Mutating a nanobody against Clostridium Gp12

The nanobody covers a mostly helical surface of the Gp12 protein from Clostridium, where nonpolar side chains lie among lysines and acidic residues. Every structure and every effect on binding described here is a computational prediction, plausible but unmeasured.

Target sequence: MKLILNGKEYKVDKITRKKNTIFNEAYEKIKVKAETNAEFNDDDLDLMVAIIVKLYDEQFTEDEVNEDMEVADIIFNFMQVQIEIQSKLNRNIEKAQKAFQKGK

Starting nanobody: EVQLVESGGGLVQAGGSLRLSCVASGIDFDLLYAAWYRQPPGNERDWVATISLTRTKYADSVKGRFTVSRDNAKNTLYLQMNSLEPEDTATYYCWDKLYDIWGQGTLVTVSS

The two are predicted to dock like this:
């Protein structure tokens, strides 16, 4: 997965189990607020920023995100992580299904 | 099975110092966004300080006197309290936003 901050592209190829666990915990809380039309407060945004920075192996800082990334992009990049995780899972399932079919 | 345990509370004279600890336990636990709160006797919990990966924030009433820090290798959150005042008397709690869990609290009593 990737994002752009200050005209630079940052990438992460691996979502480890630890990264997935911390993301899913935060995602469930954010999802519930979105589903109930609750507004995100500053603590919610600060959590999203901390998660993004952690998932990108601290290649950039919380201060850089808070100063240089628009709020809508913070939320978008956070929500996009779920899509990226699901996309990788679906692709690995397809590879496993093809390997199983070949072995029959 | 994620747990927070505060320690380091006690009785201290006004003008003194005290350091609180909050130890986090659980599989792959990480203190990404945590805070200290305090509950004065007979009152509601008040926010004291917040720490994320590299940022700290403080309530106006404690700025310049209290410092929050973290040791990720020990999964421990610290609150260094200097220049303590009788108004700082409270049960101090740590809180983790990611898991939305609280510790049991540690009592700080500041005598005049």
């Amino acid at each position: 997965m990737k994002l752009i901050l200050n005209g630079k592209e940052y990438k992460v190829d691996k979502i480890t189990r630890k990264k997935n666990t911390i993301f899913n915990e935060a995602y469930e809380k954010i999802k519930v607020k979105a589903e109930t039309n609750a507004e995100f407060n500053d603590d919610d945004l600060d959590l999203m920023v901390a998660i993004i920075v952690k998932l990108y192996d601290e290649q950039f800082t919380e201060d850089e995100v808070n100063e240089d990334m628009e709020v809508a992009d913070i939320i978008f990049n956070f929500m996009q992580v779920q899509i990226e995780i699901q996309s990788k899972l679906n692709r690995n399932i397809e590879k496993a299904q093809k390997a199983f079919q070949k072995g029959k | 099975e994620v747990q927070l345990v505060e320690s380091g509370g006690g009785l201290v004279q006004a003008g003194g110092s005290l350091r609180l600890s909050c130890v986090a336990s659980g599989i792959d636990f990480d203190l990404l966004y945590a805070a200290w709160y305090r509950q004065p006797p007979g009152n509601e919990r008040d926010w004291v300080a917040t720490i994320s990966l590299t940022r700290t924030k403080y309530a106006d009433s404690v700025k310049g006197r209290f410092t929050v820090s973290r040791d990720n290798a020990k999964n421990t959150l610290y609150l260094q309290m200097n220049s303590l005042e009788p108004e700082d008397t409270a049960t101090y709690y740590c809180w983790d936003k990611l898991y939305d869990i609280w510790g049991q609290g540690t009592l700080v009593t500041v005598s005049s």

Residues are numbered sequentially along each chain, not by an antibody convention. At the start, the binder's CDR1 reaches target K18, I22 and K54 and the region around D46. CDR2 lies over target A50, V53, K54, E62 and D63, while CDR3 meets the stretch from I22 to K29 and the area around L47. Each mutant is made from, and compared with, the parent sequence, meaning the best design so far. All mutations are in the binder.

Mutant 1. L53->V — predicted call: far better. In CDR2, the leucine rests against target A50, V53, K54 and E62. Valine keeps A50, V53 and K54, trades packing against E62 for E58, and preserves the backbone hydrogen bond to E62. Next door, binder T54 gains contact with target T61 and a hydrogen bond to the backbone of E62, although binder Y33 loses target D43 and its hydrogen bond to D46. The shorter side chain probably lets CDR2 settle more snugly. This mutant becomes the parent sequence.

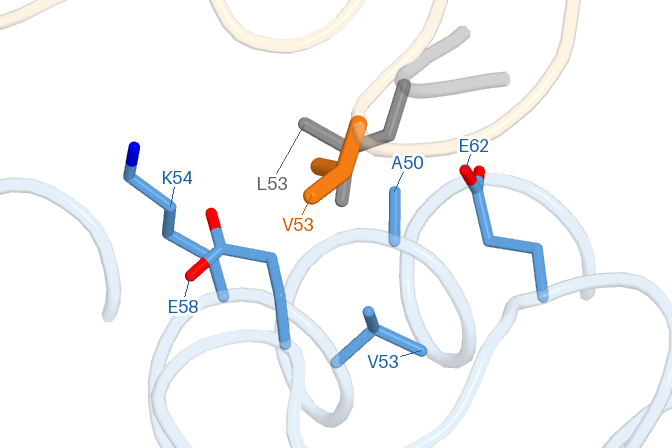
L53->V beside target A50, V53, K54, E58 and E62, with the old side chain in gray, the new one in orange and target residues in blue. In every panel, a dashed line is a polar contact in that particular model; the text follows the consensus of the predictions, so the two can differ.

Mutant 2. The modelled grip of the D100->K variant on the target loosens. The CDR3 aspartate only grazes target K29, and the lysine finds no lasting partner. Binder K97 loses its backbone hydrogen bond to K29, while binder Y33 regains one to target D46. Reversing the charge near a target lysine may push this part of the loop away. D100 stays.

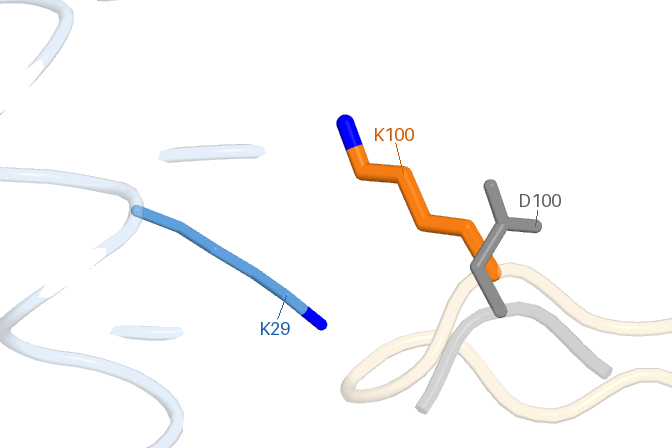
D100->K near target K29.

Mutant 3. Were the binder to take on L32->I, the expected result would be an improvement in binding. This CDR1 leucine touches target I22 and I51; isoleucine keeps I22 and meets A50 and K54 in place of I51. The two side chains are equally large and similarly nonpolar, so the gain presumably comes from shape, with the branch nearer the backbone fitting this patch better. I32 joins the parent sequence.

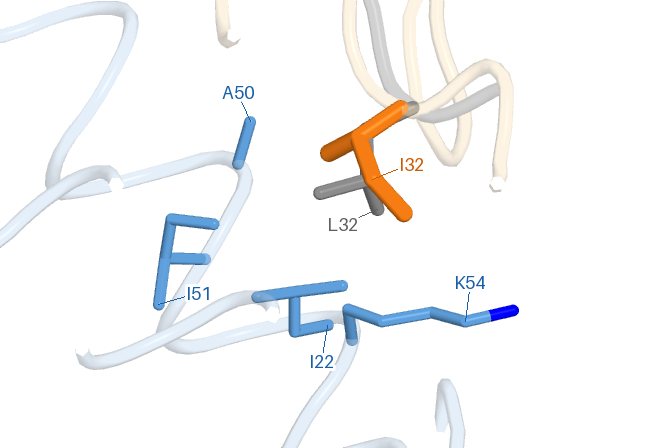
L32->I among target I22, A50, I51 and K54.

Mutant 4. If the binder is given D28->N, F29->S and A34->L, it is predicted to bind the target better. All three are in CDR1. Position 28 brushes target K18 both before and after. Serine at 29 comes lightly against target K18, T21 and I22, where phenylalanine has no persistent contact, and position 34 stays clear of the target with either residue. Such faint contacts do not explain the gain, and this mutant cannot assign it to any one mutation. All three are carried forward.

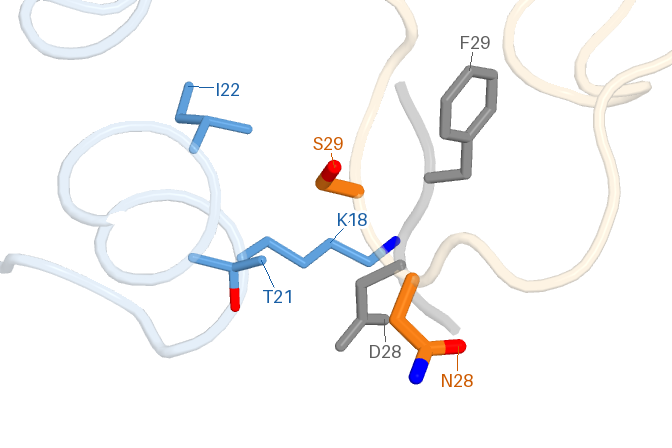
D28->N and F29->S near target K18, T21 and I22.

Mutant 5. D30->I — predicted call: far worse. The CDR1 aspartate lies against target K54 and forms a salt bridge with it. Isoleucine instead contacts target K18 and I22, and binder N28 picks up T21. The cost may come from giving up K54 altogether, since neither the charge pairing nor the packing against it survives. The parent sequence keeps D30.

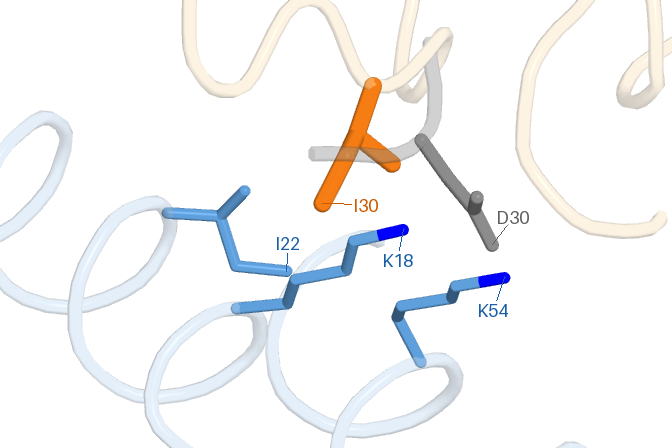
D30->I with target K18, I22 and K54.

Mutant 6. The computed grip of the S52->P variant loosens greatly. In the parent sequence, this CDR2 serine donates a hydrogen bond to target E62. The mutant cannot be placed reliably on the target, so its contacts are unknown. Proline has no hydroxyl and restricts the backbone, and either feature could upset the loop that holds E62. S52 is retained.

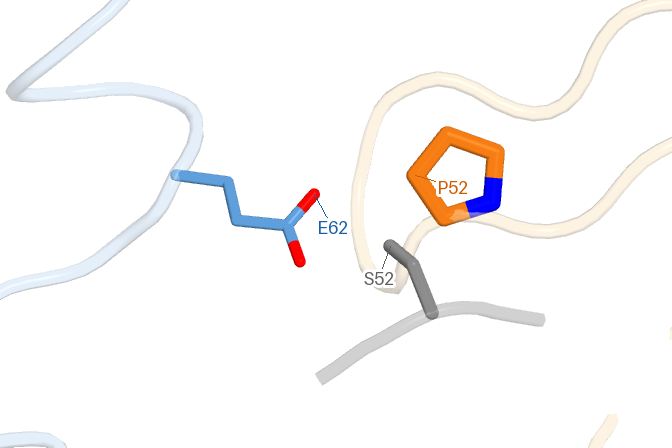
S52->P next to target E62.

Mutant 7. Were the binder to take on T54->L, the predicted result would be a loss of binding. The CDR2 threonine touches target E58 and T61 and hydrogen bonds to both the side chain and the backbone of E62. Leucine keeps the packing and the bond made by its own backbone, but the other bonds to E62 disappear, as does the one from the backbone of binder R55. The threonine hydroxyl seems to organize a polar network that a hydrocarbon side chain cannot support. T54 stays.

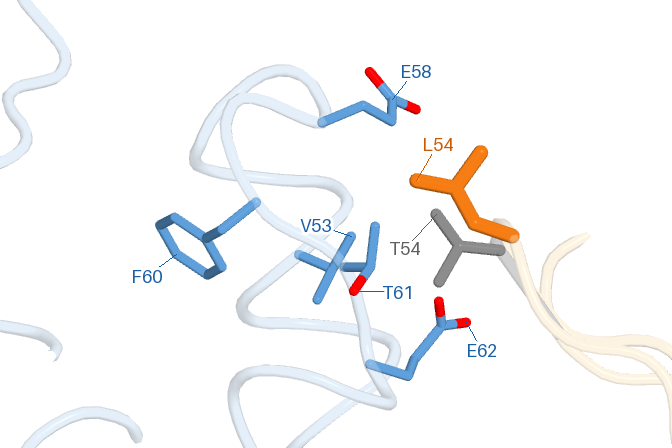
T54->L beside target V53, E58, F60, T61 and E62.

Mutant 8. If the binder is given V53->R, it is expected to bind the target far worse. The binder's valine nestles among target A50, V53, K54 and E58, whereas the arginine mutant has no dependable binding pose. Although target E58 and E62 offer negative charge nearby, arginine is probably too long for a site that prefers valine to leucine, and it would bring a positive charge close to target K54. Valine remains.

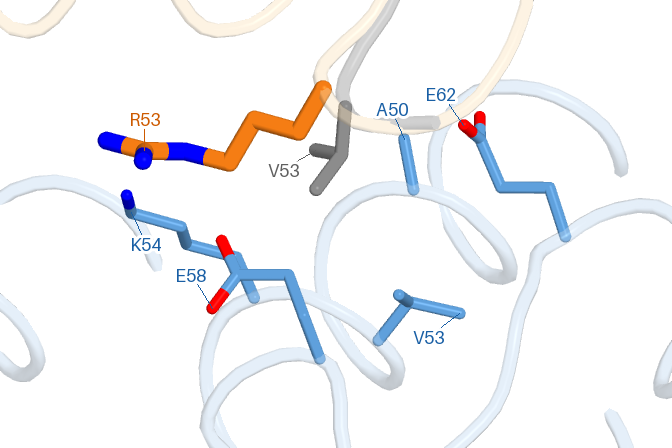
V53->R, laid onto the parent's pose, with target A50, V53, K54, E58 and E62.

Mutant 9. S29->T, D30->A and T54->L — predicted call: far worse. The position of this mutant on the target is uncertain. Chemically, it enlarges a lightly contacting CDR1 residue, removes the charge that pairs with target K54, and removes the hydroxyl beside target E62. T54->L is already unfavorable alone, and the CDR1 mutations appear to add to the damage, though their shares cannot be separated. None is kept.

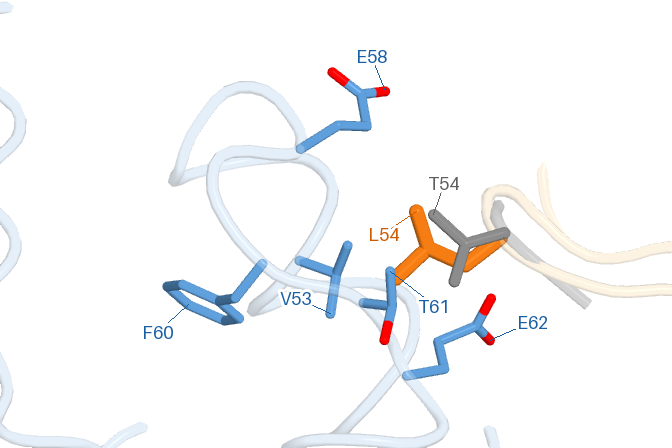
T54->L, laid onto the parent's pose, with target V53, E58, F60, T61 and E62.

Mutant 10. The modelled grip of the L98->W variant loosens sharply. The CDR3 leucine sits against target I22, E25 and A26. Tryptophan leaves I22, keeps E25 and A26, extends to K29, L47 and I51, and makes a backbone hydrogen bond to K29. Meanwhile binder K97 loses its own bond to K29, binder I32 loses target I22, and binder Y99 exchanges packing against E25 for a hydrogen bond. The large ring seems to win its wider reach by displacing its neighbors. L98 stays in the parent sequence.

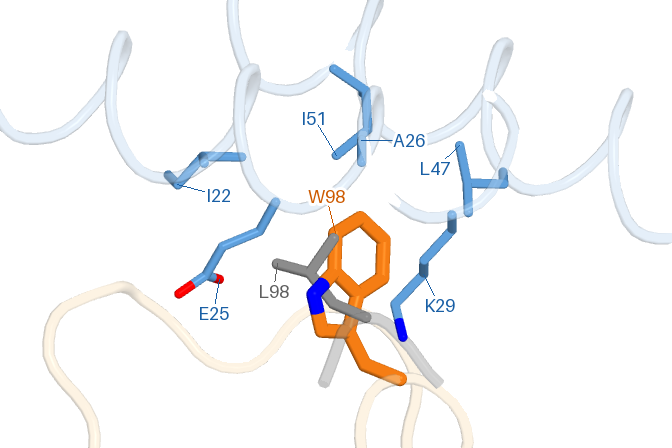
L98->W among target I22, E25, A26, K29, L47 and I51.

Mutant 11. Were the binder to take on D30->A, R55->K and L98->M, binding would be predicted to weaken. Alanine loses the salt bridge and only skims target K18, I22 and K54. Lysine at 55, in CDR2, keeps the backbone hydrogen bond to target E62 and forms a salt bridge with D63, but no longer lies against E62. Methionine holds target E25 and A26 and lets go of I22. Elsewhere, binder S29 gains target I22, binder I32 gains I51, and binder Y99 hydrogen bonds to E25. These gains apparently fail to cover the losses, but no single mutation can be blamed. The parent sequence is unchanged.

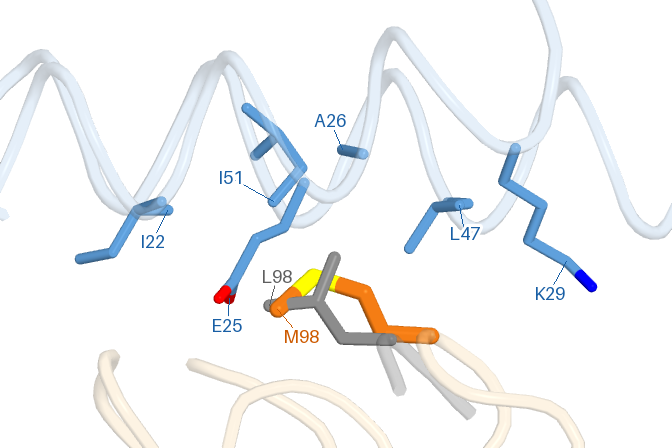
L98->M with target I22, E25, A26, K29, L47 and I51.

Mutant 12. If the binder is given N28->D, it is expected to bind the target about the same. Either residue makes only glancing contact with target K18. Because this reverses one mutation from mutant 4, that earlier gain more likely comes from F29->S, A34->L or the two together. N28 is left in place.

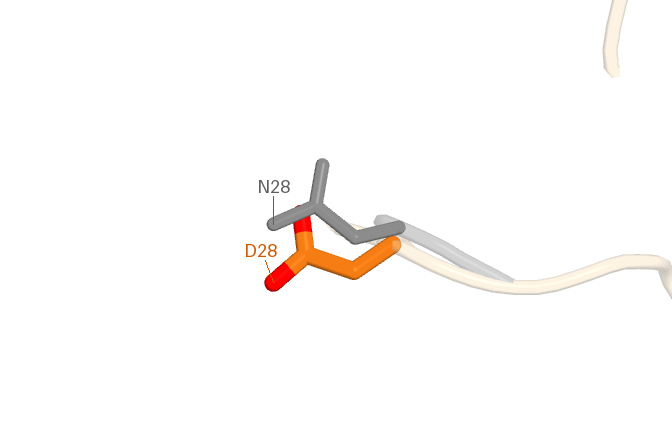
N28->D, with no target residue close enough to be drawn.

Mutant 13. V53->H, K97->V and L98->Q — predicted call: far worse. No trustworthy arrangement of the complex emerges. Histidine puts a polar ring in the compact CDR2 site. In CDR3, valine shortens the side chain that reaches target D43 and L47, and glutamine brings an amide to the contact with target I22, E25 and A26. Any of these could contribute, and all are discarded.

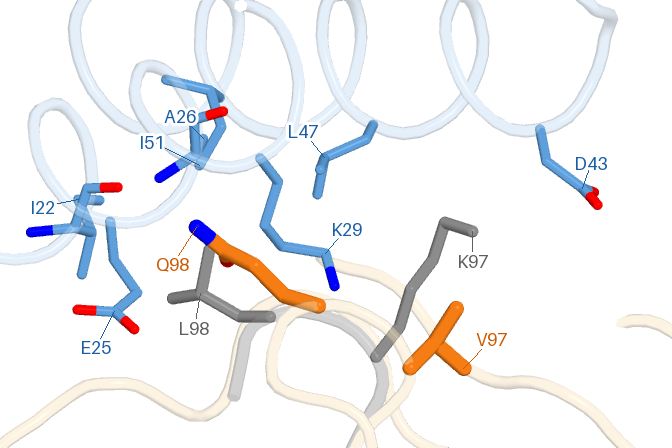
L98->Q and K97->V, laid onto the parent's pose, with target I22, E25, A26, K29, D43, L47 and I51.

Mutant 14. The predicted grip of the Y33->N variant loosens. The CDR1 tyrosine leans against target D46, while asparagine loses that contact and just reaches A50. The tyrosine has no hydrogen bond to the target in the parent sequence, so its value probably lies in the length and broad face of its ring. Y33 is kept.

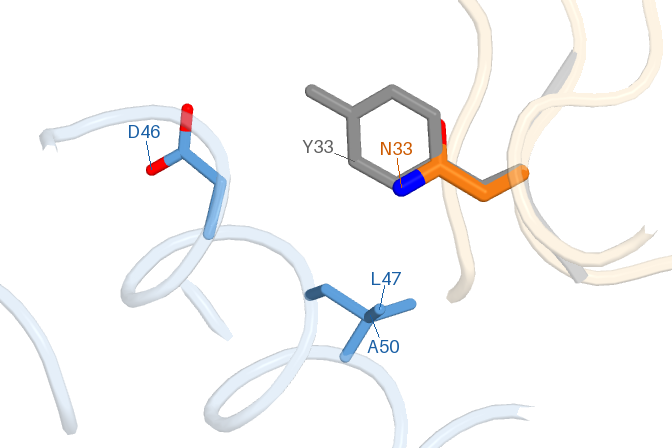
Y33->N near target D46, L47 and A50.

Mutant 15. Were the binder to take on D30->W, the computed result would be essentially no change in binding. The salt bridge disappears, but tryptophan still lies against target K54 and also covers K18, K19 and I22, while binder S29 gains contact with K18. An aromatic ring can pair well with lysine side chains, which may make up for the lost charge. Set beside the isoleucine mutant, this suggests that engaging K54 matters more than the salt bridge itself. D30 remains.

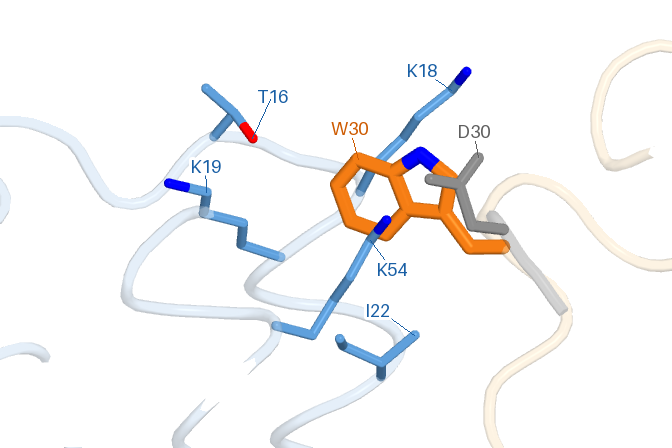
D30->W beside target T16, K18, K19, I22 and K54.

Mutant 16. If the binder is given S52->N, V53->W and R55->K, it is predicted to bind the target far worse. The mutant has no well-defined placement. All three mutations alter CDR2 residues that hydrogen bond to target E62 in the parent sequence. Crowding by tryptophan would fit the other results at position 53, but the mutations are not tested separately. None is adopted.

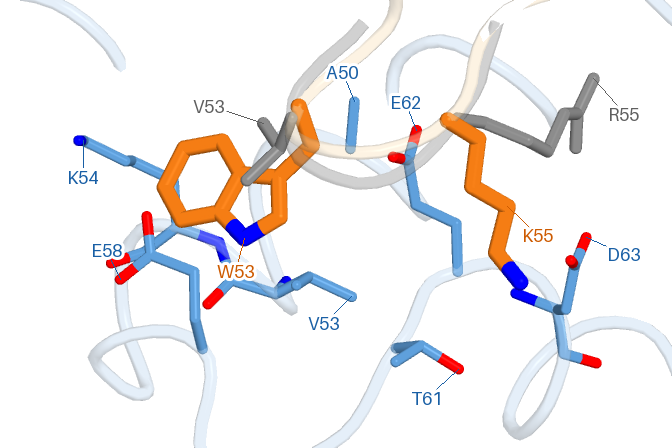
V53->W and R55->K, laid onto the parent's pose, with target A50, V53, K54, E58, T61, E62 and D63.

The best design overall is mutant 4, which carries D28->N, F29->S, L32->I, A34->L and L53->V. It is predicted to bind far better than the starting nanobody, and its interface is modelled with confidence.

Final nanobody: EVQLVESGGGLVQAGGSLRLSCVASGINSDLIYLAWYRQPPGNERDWVATISVTRTKYADSVKGRFTVSRDNAKNTLYLQMNSLEPEDTATYYCWDKLYDIWGQGTLVTVSS

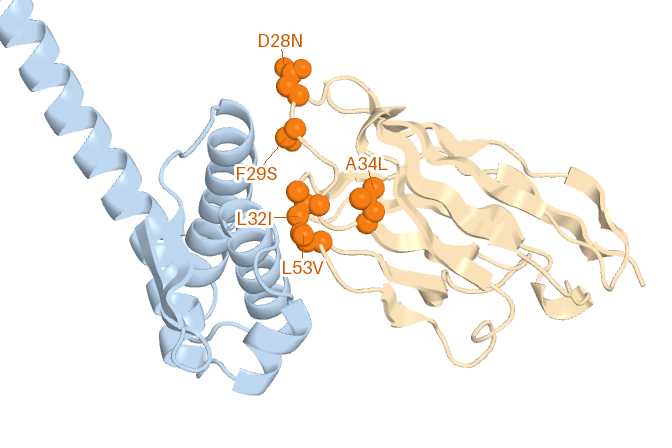
The whole final complex, with the target in pale blue, the binder in pale orange and the side chains that differ from the start as orange spheres.

The predictions favor a binder whose CDR2 closes tightly around target E62. That calls for small hydroxyl side chains at binder S52 and T54, backbone hydrogen bonds from positions 53 to 55, and a compact valine at 53 against target A50, V53, K54 and E58. Binder R55 extends this contact to target D63, though it is never varied alone.

In CDR1, the predictions favor isoleucine at 32 against target I22 and K54, and tyrosine at 33 against target D46. Position 30 appears to need a side chain that engages target K54, whether through aspartate's charge or tryptophan's ring. Position 28 accepts asparagine or aspartate, and S29 and L34 are best kept together. In CDR3, the favored design has leucine at 98 against target I22, E25 and A26, flanked by binder K97, whose backbone bonds to target K29, and binder Y99, which rests against E25.

The substitutions to avoid, by these predictions, are proline at 52, long or bulky side chains at 53, leucine at 54, isoleucine at 30, asparagine at 33, tryptophan at 98 and lysine at 100. This surface seems to reward a close fit that preserves neighboring hydrogen bonds more than a larger side chain that touches more of the target.